# A minibinder against a DUF4251 domain-containing protein

The starting design was a 77-residue minibinder, modelled with its second strand lying along a β-sheet of the target, a DUF4251 domain-containing protein from Flavobacteriaceae. None of these binders was made or tested, and all structures and effects on binding are predictions.

Target sequence: MKTKLITTMVCLLITSILCGQTKAEERIIKEQSSEKQYLKIKEMVNSGAFRVDVKFVQPMGGSSINRYGDGYYLKISSKTVECNLPYFGEVHTSGYGNGRGIVLDATYENYEVNCKDKKQKIVIKFKANNELENYDIILTVFKNGNSSFSVQSINRNTISYSGKISSIS

Starting binder: EFEYNIEFEFDDDDDEDEEDMVEELVEDFIEKNEDKGDEEIDVFLMFSNDGGKRYVNIFFDNEKQLEQFKALLRKLQ

Predicted complex (target, then binder):
Amino acid sequence: MKTKLITTMVCLLITSILCGQTKAEERIIKEQSSEKQYLKIKEMVNSGAFRVDVKFVQPMGGSSINRYGDGYYLKISSKTVECNLPYFGEVHTSGYGNGRGIVLDATYENYEVNCKDKKQKIVIKFKANNELENYDIILTVFKNGNSSFSVQSINRNTISYSGKISSIS
Amino acid sequence: EFEYNIEFEFDDDDDEDEEDMVEELVEDFIEKNEDKGDEEIDVFLMFSNDGGKRYVNIFFDNEKQLEQFKALLRKLQ
């Protein structure tokens, strides 16, 4: 009786230790995978050649809009920004209203990259213009490649987008 | 037209702590629910501003994920 009980307790303790080690190993593997994901994103951003394909649009004061598959994007390559973005909101200077998209094909300015390593995200800020407007753009990139960016202009209400970042190949 | 989403609203101040808290909740949600199944969870965050308020929207792939996240929020209250 006592010998069998002691043997059972030892087996339960060994089993518990092994289960605990397996759980700790799983956490370590996930942390290493998470850091690898983040490093991949940092390399992509640092290459200066990437695009964000837009999935959702958030107009000021309106409901979110799904634009997945509609071909809207923000693209950074070399020293240039290229975008084709839908716009929904008030346009202050022209008075033309909705339907006037944001189109850029320009050299960007004041390009700043802030790698928030502890949070595993990257915040990118830059300015760009076309012949009509000046835009301030703030882009946040998460380790899984999902991204959020806002486009600000004195001529329009600010609008936000989210989507997926990818390398330009 | 619309998606499975939840929106957090914050006052527009210089403090980003609330947005960071939402980001952490999302990361915790992903970690806990990826352990339970083989399905990869792909959640989108969007930051926006309107009229002195800041917003964080979370977009989920399906209603199940949205309801699981809501259940997590209720446990925190």

Along the binder's second strand, Phe44 and Met46 rested on a patch around target Phe56, while Leu45 and Phe47 met target Phe142. The binder's acidic first helix formed salt bridges with target lysines, including Lys119, Lys121 and Lys143. From its third strand, Phe59 reached target Phe56 and Ser64. In each round, a script edited the best design so far, called the template.

## The second strand and its neighbours

Round 1 combined Asp50Leu with Asn57Arg and ranked far worse than the start, which remained the template. Binder Asp50 had rested against target Met60 and hydrogen-bonded to the backbone of Gly61, while Asn57, in the third strand, had only grazed target Gln58 and Ser64. The variant could not be placed reliably on the target. A leucine side chain cannot make that hydrogen bond, and arginine adds bulk and positive charge, so either edit could have been responsible.

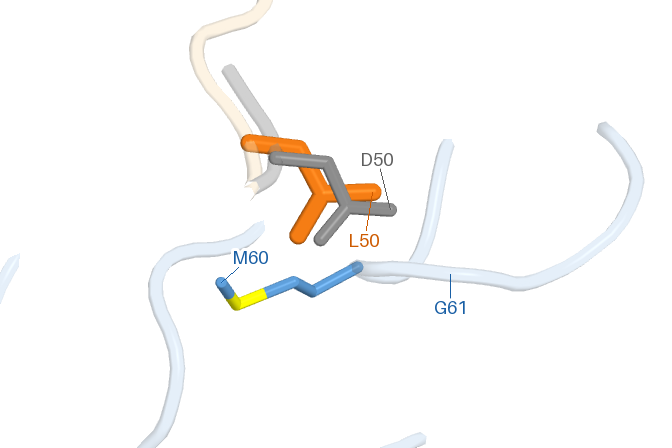
Asp50Leu, laid onto the earlier design's pose near target Met60 and Gly61, with the old side chain gray, the new one orange and target residues blue. Throughout, dashed lines are the polar contacts of just the one model drawn; the text goes by what most predictions agree on, which may be fewer bonds.

In round 2, Phe47Leu was predicted to bind better and entered the template. Like the phenylalanine, the leucine sat against target Thr140 and Ser148 and made backbone hydrogen bonds to Ser148 and Ser160, although here it did not reach Phe142. Nearby, binder Leu45 gained backbone hydrogen bonds to target Asn146 and Ser162, while binder Glu3 and Glu16 lost contacts. The smaller side chain may have let the strand settle more closely against the target's sheet.

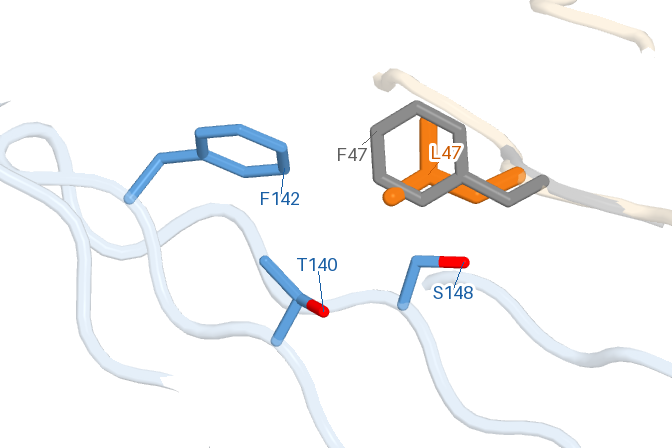
Phe47Leu beside target Thr140, Phe142 and Ser148.

Round 3 made Leu45Met and Met46Leu, a pair that was computed to be favorable and was carried forward. Binder Met45 preserved the contact with target Phe142 and the backbone hydrogen bonds. Leu46 still touched target Phe56, Gln58, Tyr161 and Ser162, but no longer Val57 or Ser160. Both positions stayed hydrophobic, and the contacts showed neither why the pair helped nor which edit mattered.

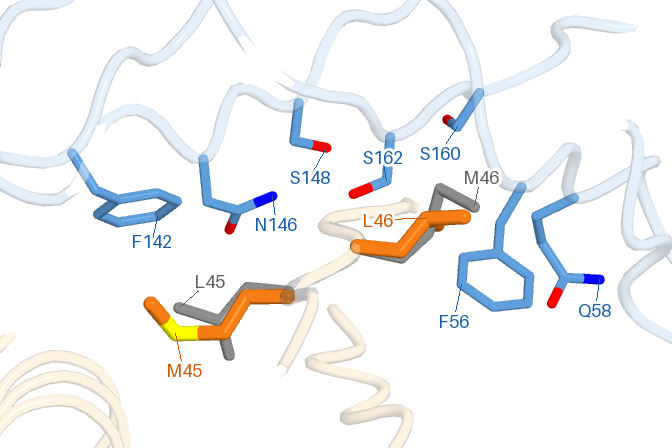
Leu45Met and Met46Leu among target Phe56, Gln58, Phe142, Asn146 and Ser162.

With Glu31Asp, Ser48Lys and Phe59Gln, round 4 ranked far worse, and the edits were dropped. In the template, binder Glu31 had paired with target Lys30 and Lys143, Ser48 had brushed target Gln58 and Ser160, and Phe59 had leaned on target Phe56 and Ser64. No dependable arrangement emerged for the variant. Replacing an aromatic contact with a polar amide was a plausible cost, but it could not be separated from the shorter acid or the added lysine.

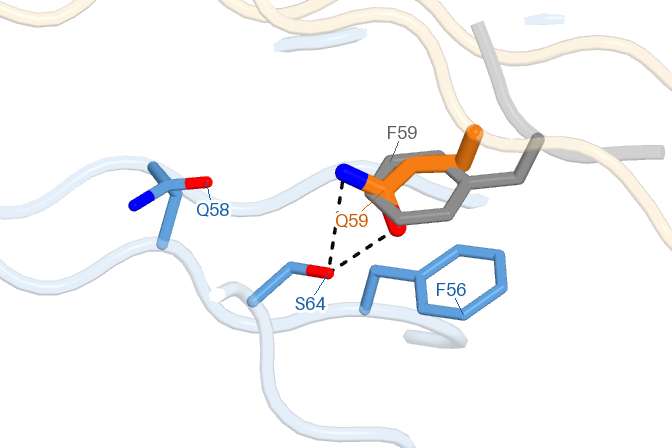
Phe59Gln near target Phe56, Gln58 and Ser64.

Leu47Asn, alone in round 5, was predicted to diminish binding greatly, so leucine stayed. In this template, binder Leu47 touched target Phe142 as well as Thr140 and Ser148. Asparagine kept the backbone hydrogen bonds to target Ser148 and Ser160 but lost all of that packing. Since the two side chains are similar in size, the result suggested that the site needed nonpolar surface in addition to backbone pairing.

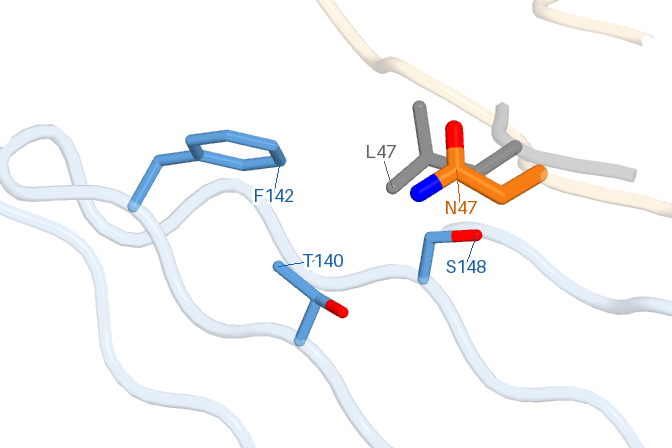
Leu47Asn beside target Thr140, Phe142 and Ser148.

Round 6 paired Asp20Asn with Leu47Glu; the variant was predicted to bind far worse and was discarded. Its position on the target was uncertain. Neutralizing binder Asp20 removed the charge behind its salt bridges to target Lys119 and Lys121, while Glu47 put a charge where leucine had packed. Burying a carboxylate is costly because it must shed water, which would fit round 5, although both edits may have contributed.

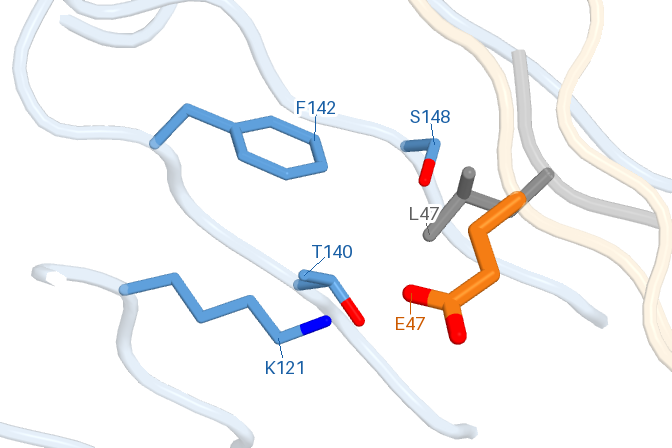
Leu47Glu with target Lys121, Thr140, Phe142 and Ser148.

In round 7, Asp20Glu left predicted binding essentially unchanged, and the template kept aspartate. The longer acid in the first helix retained the salt bridges to target Lys119 and Lys121 and also reached Lys116, while binder Glu24 gained a bridge to target Lys119. Ion pairs with flexible surface lysines compete with water, which may be why the extra ones brought no advantage.

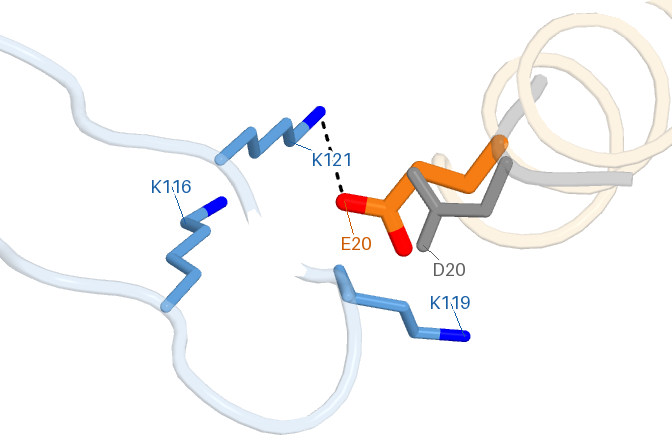
Asp20Glu among target Lys116, Lys119 and Lys121.

Met45Ser, in round 8, was computed to be strongly unfavorable and was not kept. Serine retained the backbone hydrogen bond to target Ser162 but lost the one to Asn146, along with the packing against Phe142. The binder shifted, and its Glu23 and Glu31 lost their salt bridges to target Lys121 and Lys143, respectively. Leucine and methionine had both reached Phe142, so a sizeable hydrophobic side chain here probably helped hold the whole binder in place.

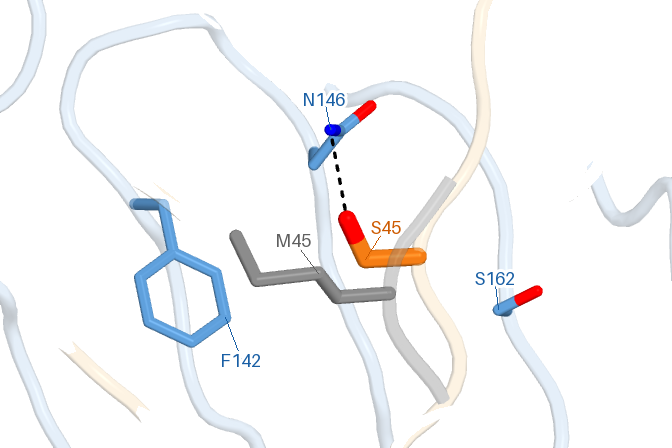
Met45Ser near target Phe142, Asn146 and Ser162.

## The amino terminus and the helices

Round 9 tried Phe2Thr, which ranked better and joined the template. Neither residue at this binder loop position made lasting contact with the target, so the interface contacts did not explain the gain.

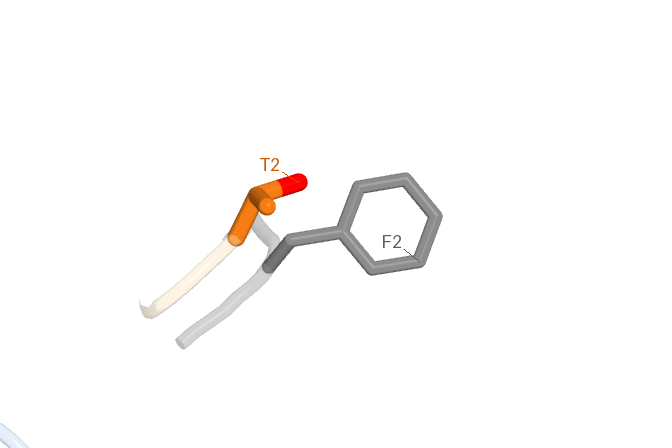
Phe2Thr, with no target residue close enough to be drawn.

Together, Glu27Trp and Glu31Asp were predicted to boost binding in round 10, and both were adopted. Binder Glu27 had lain against target Lys143 and formed a salt bridge with it, whereas tryptophan spread across Phe142, Lys143 and Asn144. Shortening binder residue 31 cost its own bridge to Lys143 and left only a glancing contact with target Lys30. Elsewhere, binder Val43 gained a backbone hydrogen bond to target Asn144, and binder Glu23 and Phe44 gained packing against target Lys121 and Asn146, respectively.

A broad indole ring can cover both an aromatic neighbour and the hydrocarbon stem of a lysine. That may have outweighed the lost ion pairs, though this round did not isolate either edit.

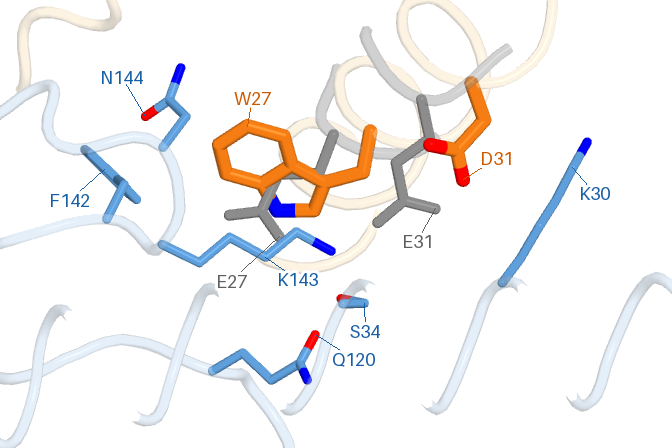
Glu27Trp and Glu31Asp with target Lys30, Phe142, Lys143 and Asn144.

Round 11 brought Glu18Gln, Asn33Ala and Leu76Ala, and the variant, predicted to bind better, became the template. The first two positions lay in the binder's first helix and the third in its second helix, and none held a target contact before or after. Alanine suits a helix better than asparagine does, but the source of the gain remained unclear.

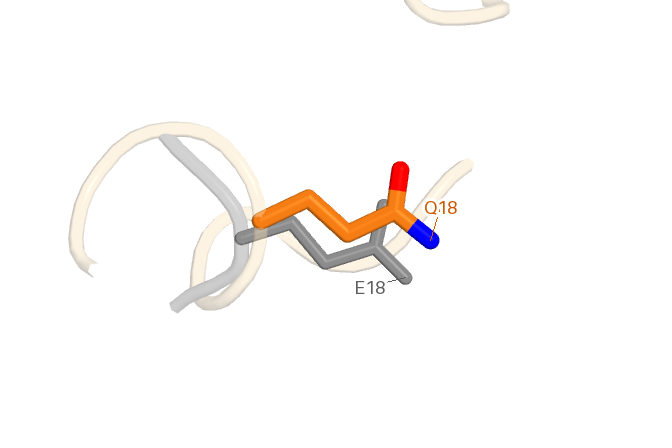
Glu18Gln, with no target residue within drawing range.

The round 12 edits, Met21Asp and Trp27Ile, ranked worse and were set aside. Binder residue 21 made no persistent target contact in either form. Ile27 still touched target Lys143 but fell short of Phe142 and Asn144. Binder Glu24 and Asp31 gained salt bridges, while Asp20 lost its bridge to target Lys119 and Glu3 its contact with target Asn66. The smaller footprint at position 27 was a likely cause, although Asp21 could also have disturbed the helix.

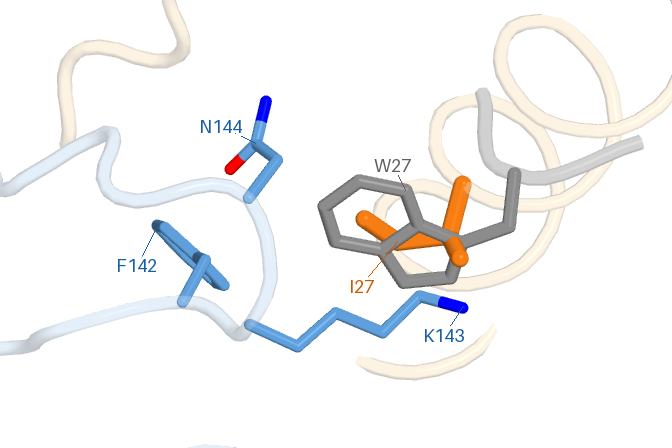
Trp27Ile beside target Phe142, Lys143 and Asn144.

Round 13 coupled Trp27Ile with Lys70Arg and was computed to be unfavorable, leaving the template as it was. Position 70, in the binder's second helix, did not engage the target. Isoleucine again reached only target Lys143, and binder Val43 lost its backbone hydrogen bond to target Asn144. A new salt bridge from binder Asp31 to Lys143 apparently did not compensate.

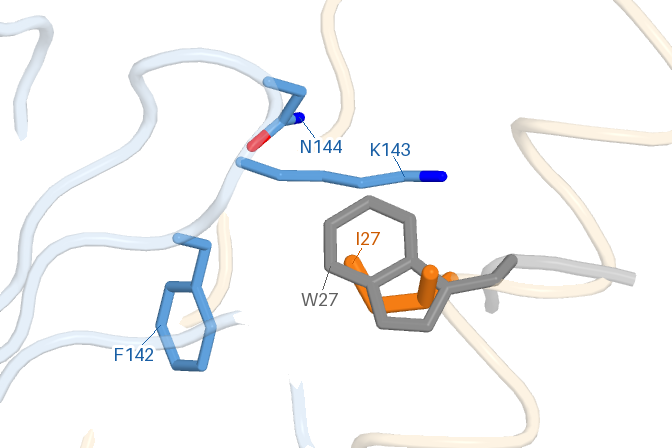
Trp27Ile in the round 13 variant, near target Phe142, Lys143 and Asn144.

In round 14, Trp27Ile with Tyr55Phe was predicted to diminish binding, and neither edit was retained. Binder residue 55, in the third strand, had no lasting target contact with either ring. Packing at position 27 narrowed as before, and binder Val43 and Phe44 lost contacts with target Asn144 and Asn146, respectively. Trp27Ile had not been tried alone, but similar setbacks with three different partners pointed to the loss of tryptophan as the shared cause.

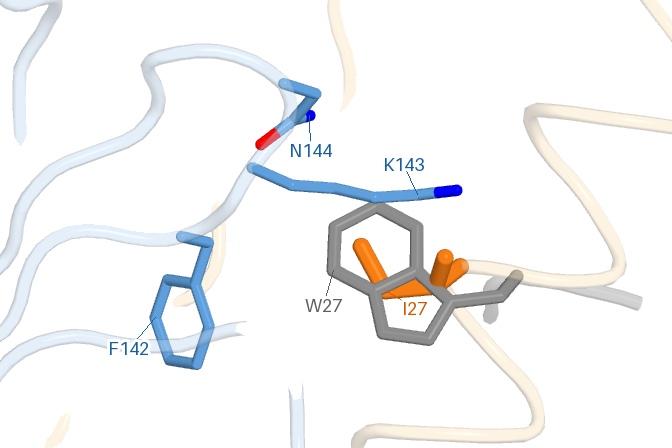
Trp27Ile in the round 14 variant, near target Phe142, Lys143 and Asn144.

## The rim of the interface and the third strand

Glu24Leu and Asn49Glu ranked about level with the template in round 15 and were not adopted. Binder Glu24 had no stable target contact in this template, and leucine made none either. At position 49, in the second strand, both side chains merely skimmed target Met60. These peripheral sites seemed tolerant of changes in charge, at least in combination.

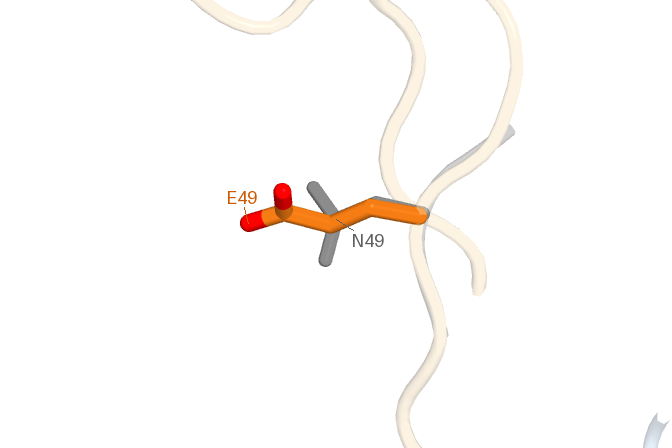
Asn49Glu, with no target residue near enough to be shown.

Round 16 introduced Val56Ile and Asn57Tyr into the third strand; the variant was predicted to bind worse, and the template stood. Binder residue 56 remained without a steady contact. Tyr57 packed against target Gln58, which asparagine had only grazed, and binder Leu46 gained contact with target Ser160. However, binder Glu3 and Glu23 lost packing against target Asn66 and Phe142, respectively, and Val43 lost its hydrogen bond to target Asn144. The added bulk may have improved the local fit at the expense of other parts of the interface.

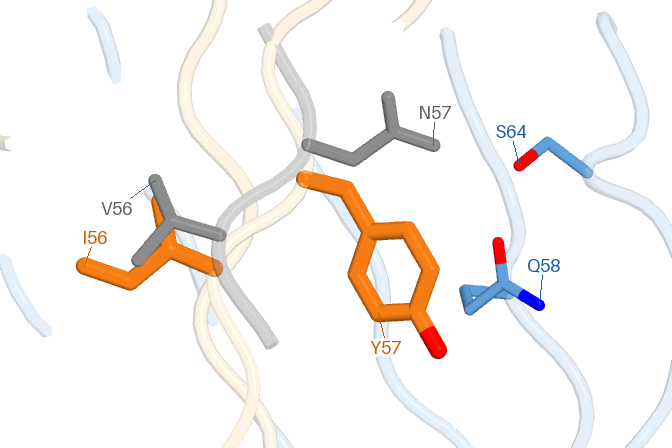
Val56Ile and Asn57Tyr near target Gln58 and Ser64.

## The interface as a whole

The best design was the template from round 11, which ranked far better than the start and had a confidently predicted interface. It carried Phe2Thr, Glu18Gln, Glu27Trp, Glu31Asp, Asn33Ala, Leu45Met, Met46Leu, Phe47Leu and Leu76Ala.

Final binder: ETEYNIEFEFDDDDDEDQEDMVEELVWDFIDKAEDKGDEEIDVFMLLSNDGGKRYVNIFFDNEKQLEQFKALLRKAQ

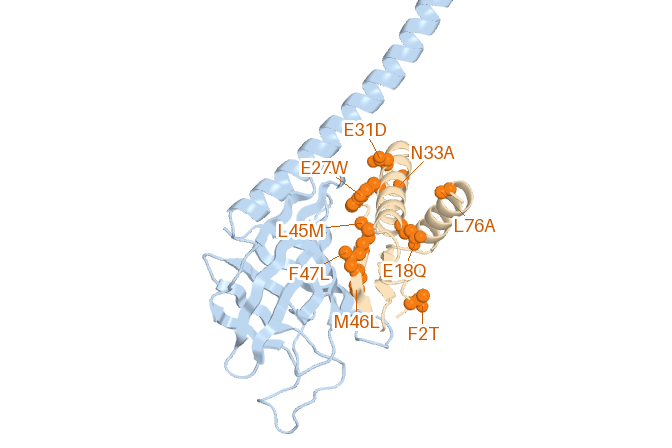
The whole final complex, with the target pale blue, the binder pale orange and side chains that differ from the start as orange spheres.

The predictions favored a binder strand that combined backbone hydrogen bonds to target Asn146, Ser148, Ser160 and Ser162 with hydrophobic side chains. The clearest evidence was for a sizeable nonpolar residue at binder position 45, against target Phe142, and for leucine at 47, which outranked both phenylalanine and asparagine. On the helix, designs with a broad aromatic at 27, covering target Phe142 through Asn144, were preferred.

Binder Phe44, Leu46 and Phe59 around target Phe56, Asp50 beside target Gly61, and acids facing the target's lysines completed the favored interface, although their separate contributions were not established. The predictions argued against small or polar residues at 45, polar or charged ones at 47 and isoleucine at 27. More tentatively, since the edits came in combinations, they argued against bulky residues at 57 and against giving up Asp50 or Phe59. Extra salt bridges alone brought no predicted gain, so the priority was a well-paired strand with close nonpolar packing around target Phe142.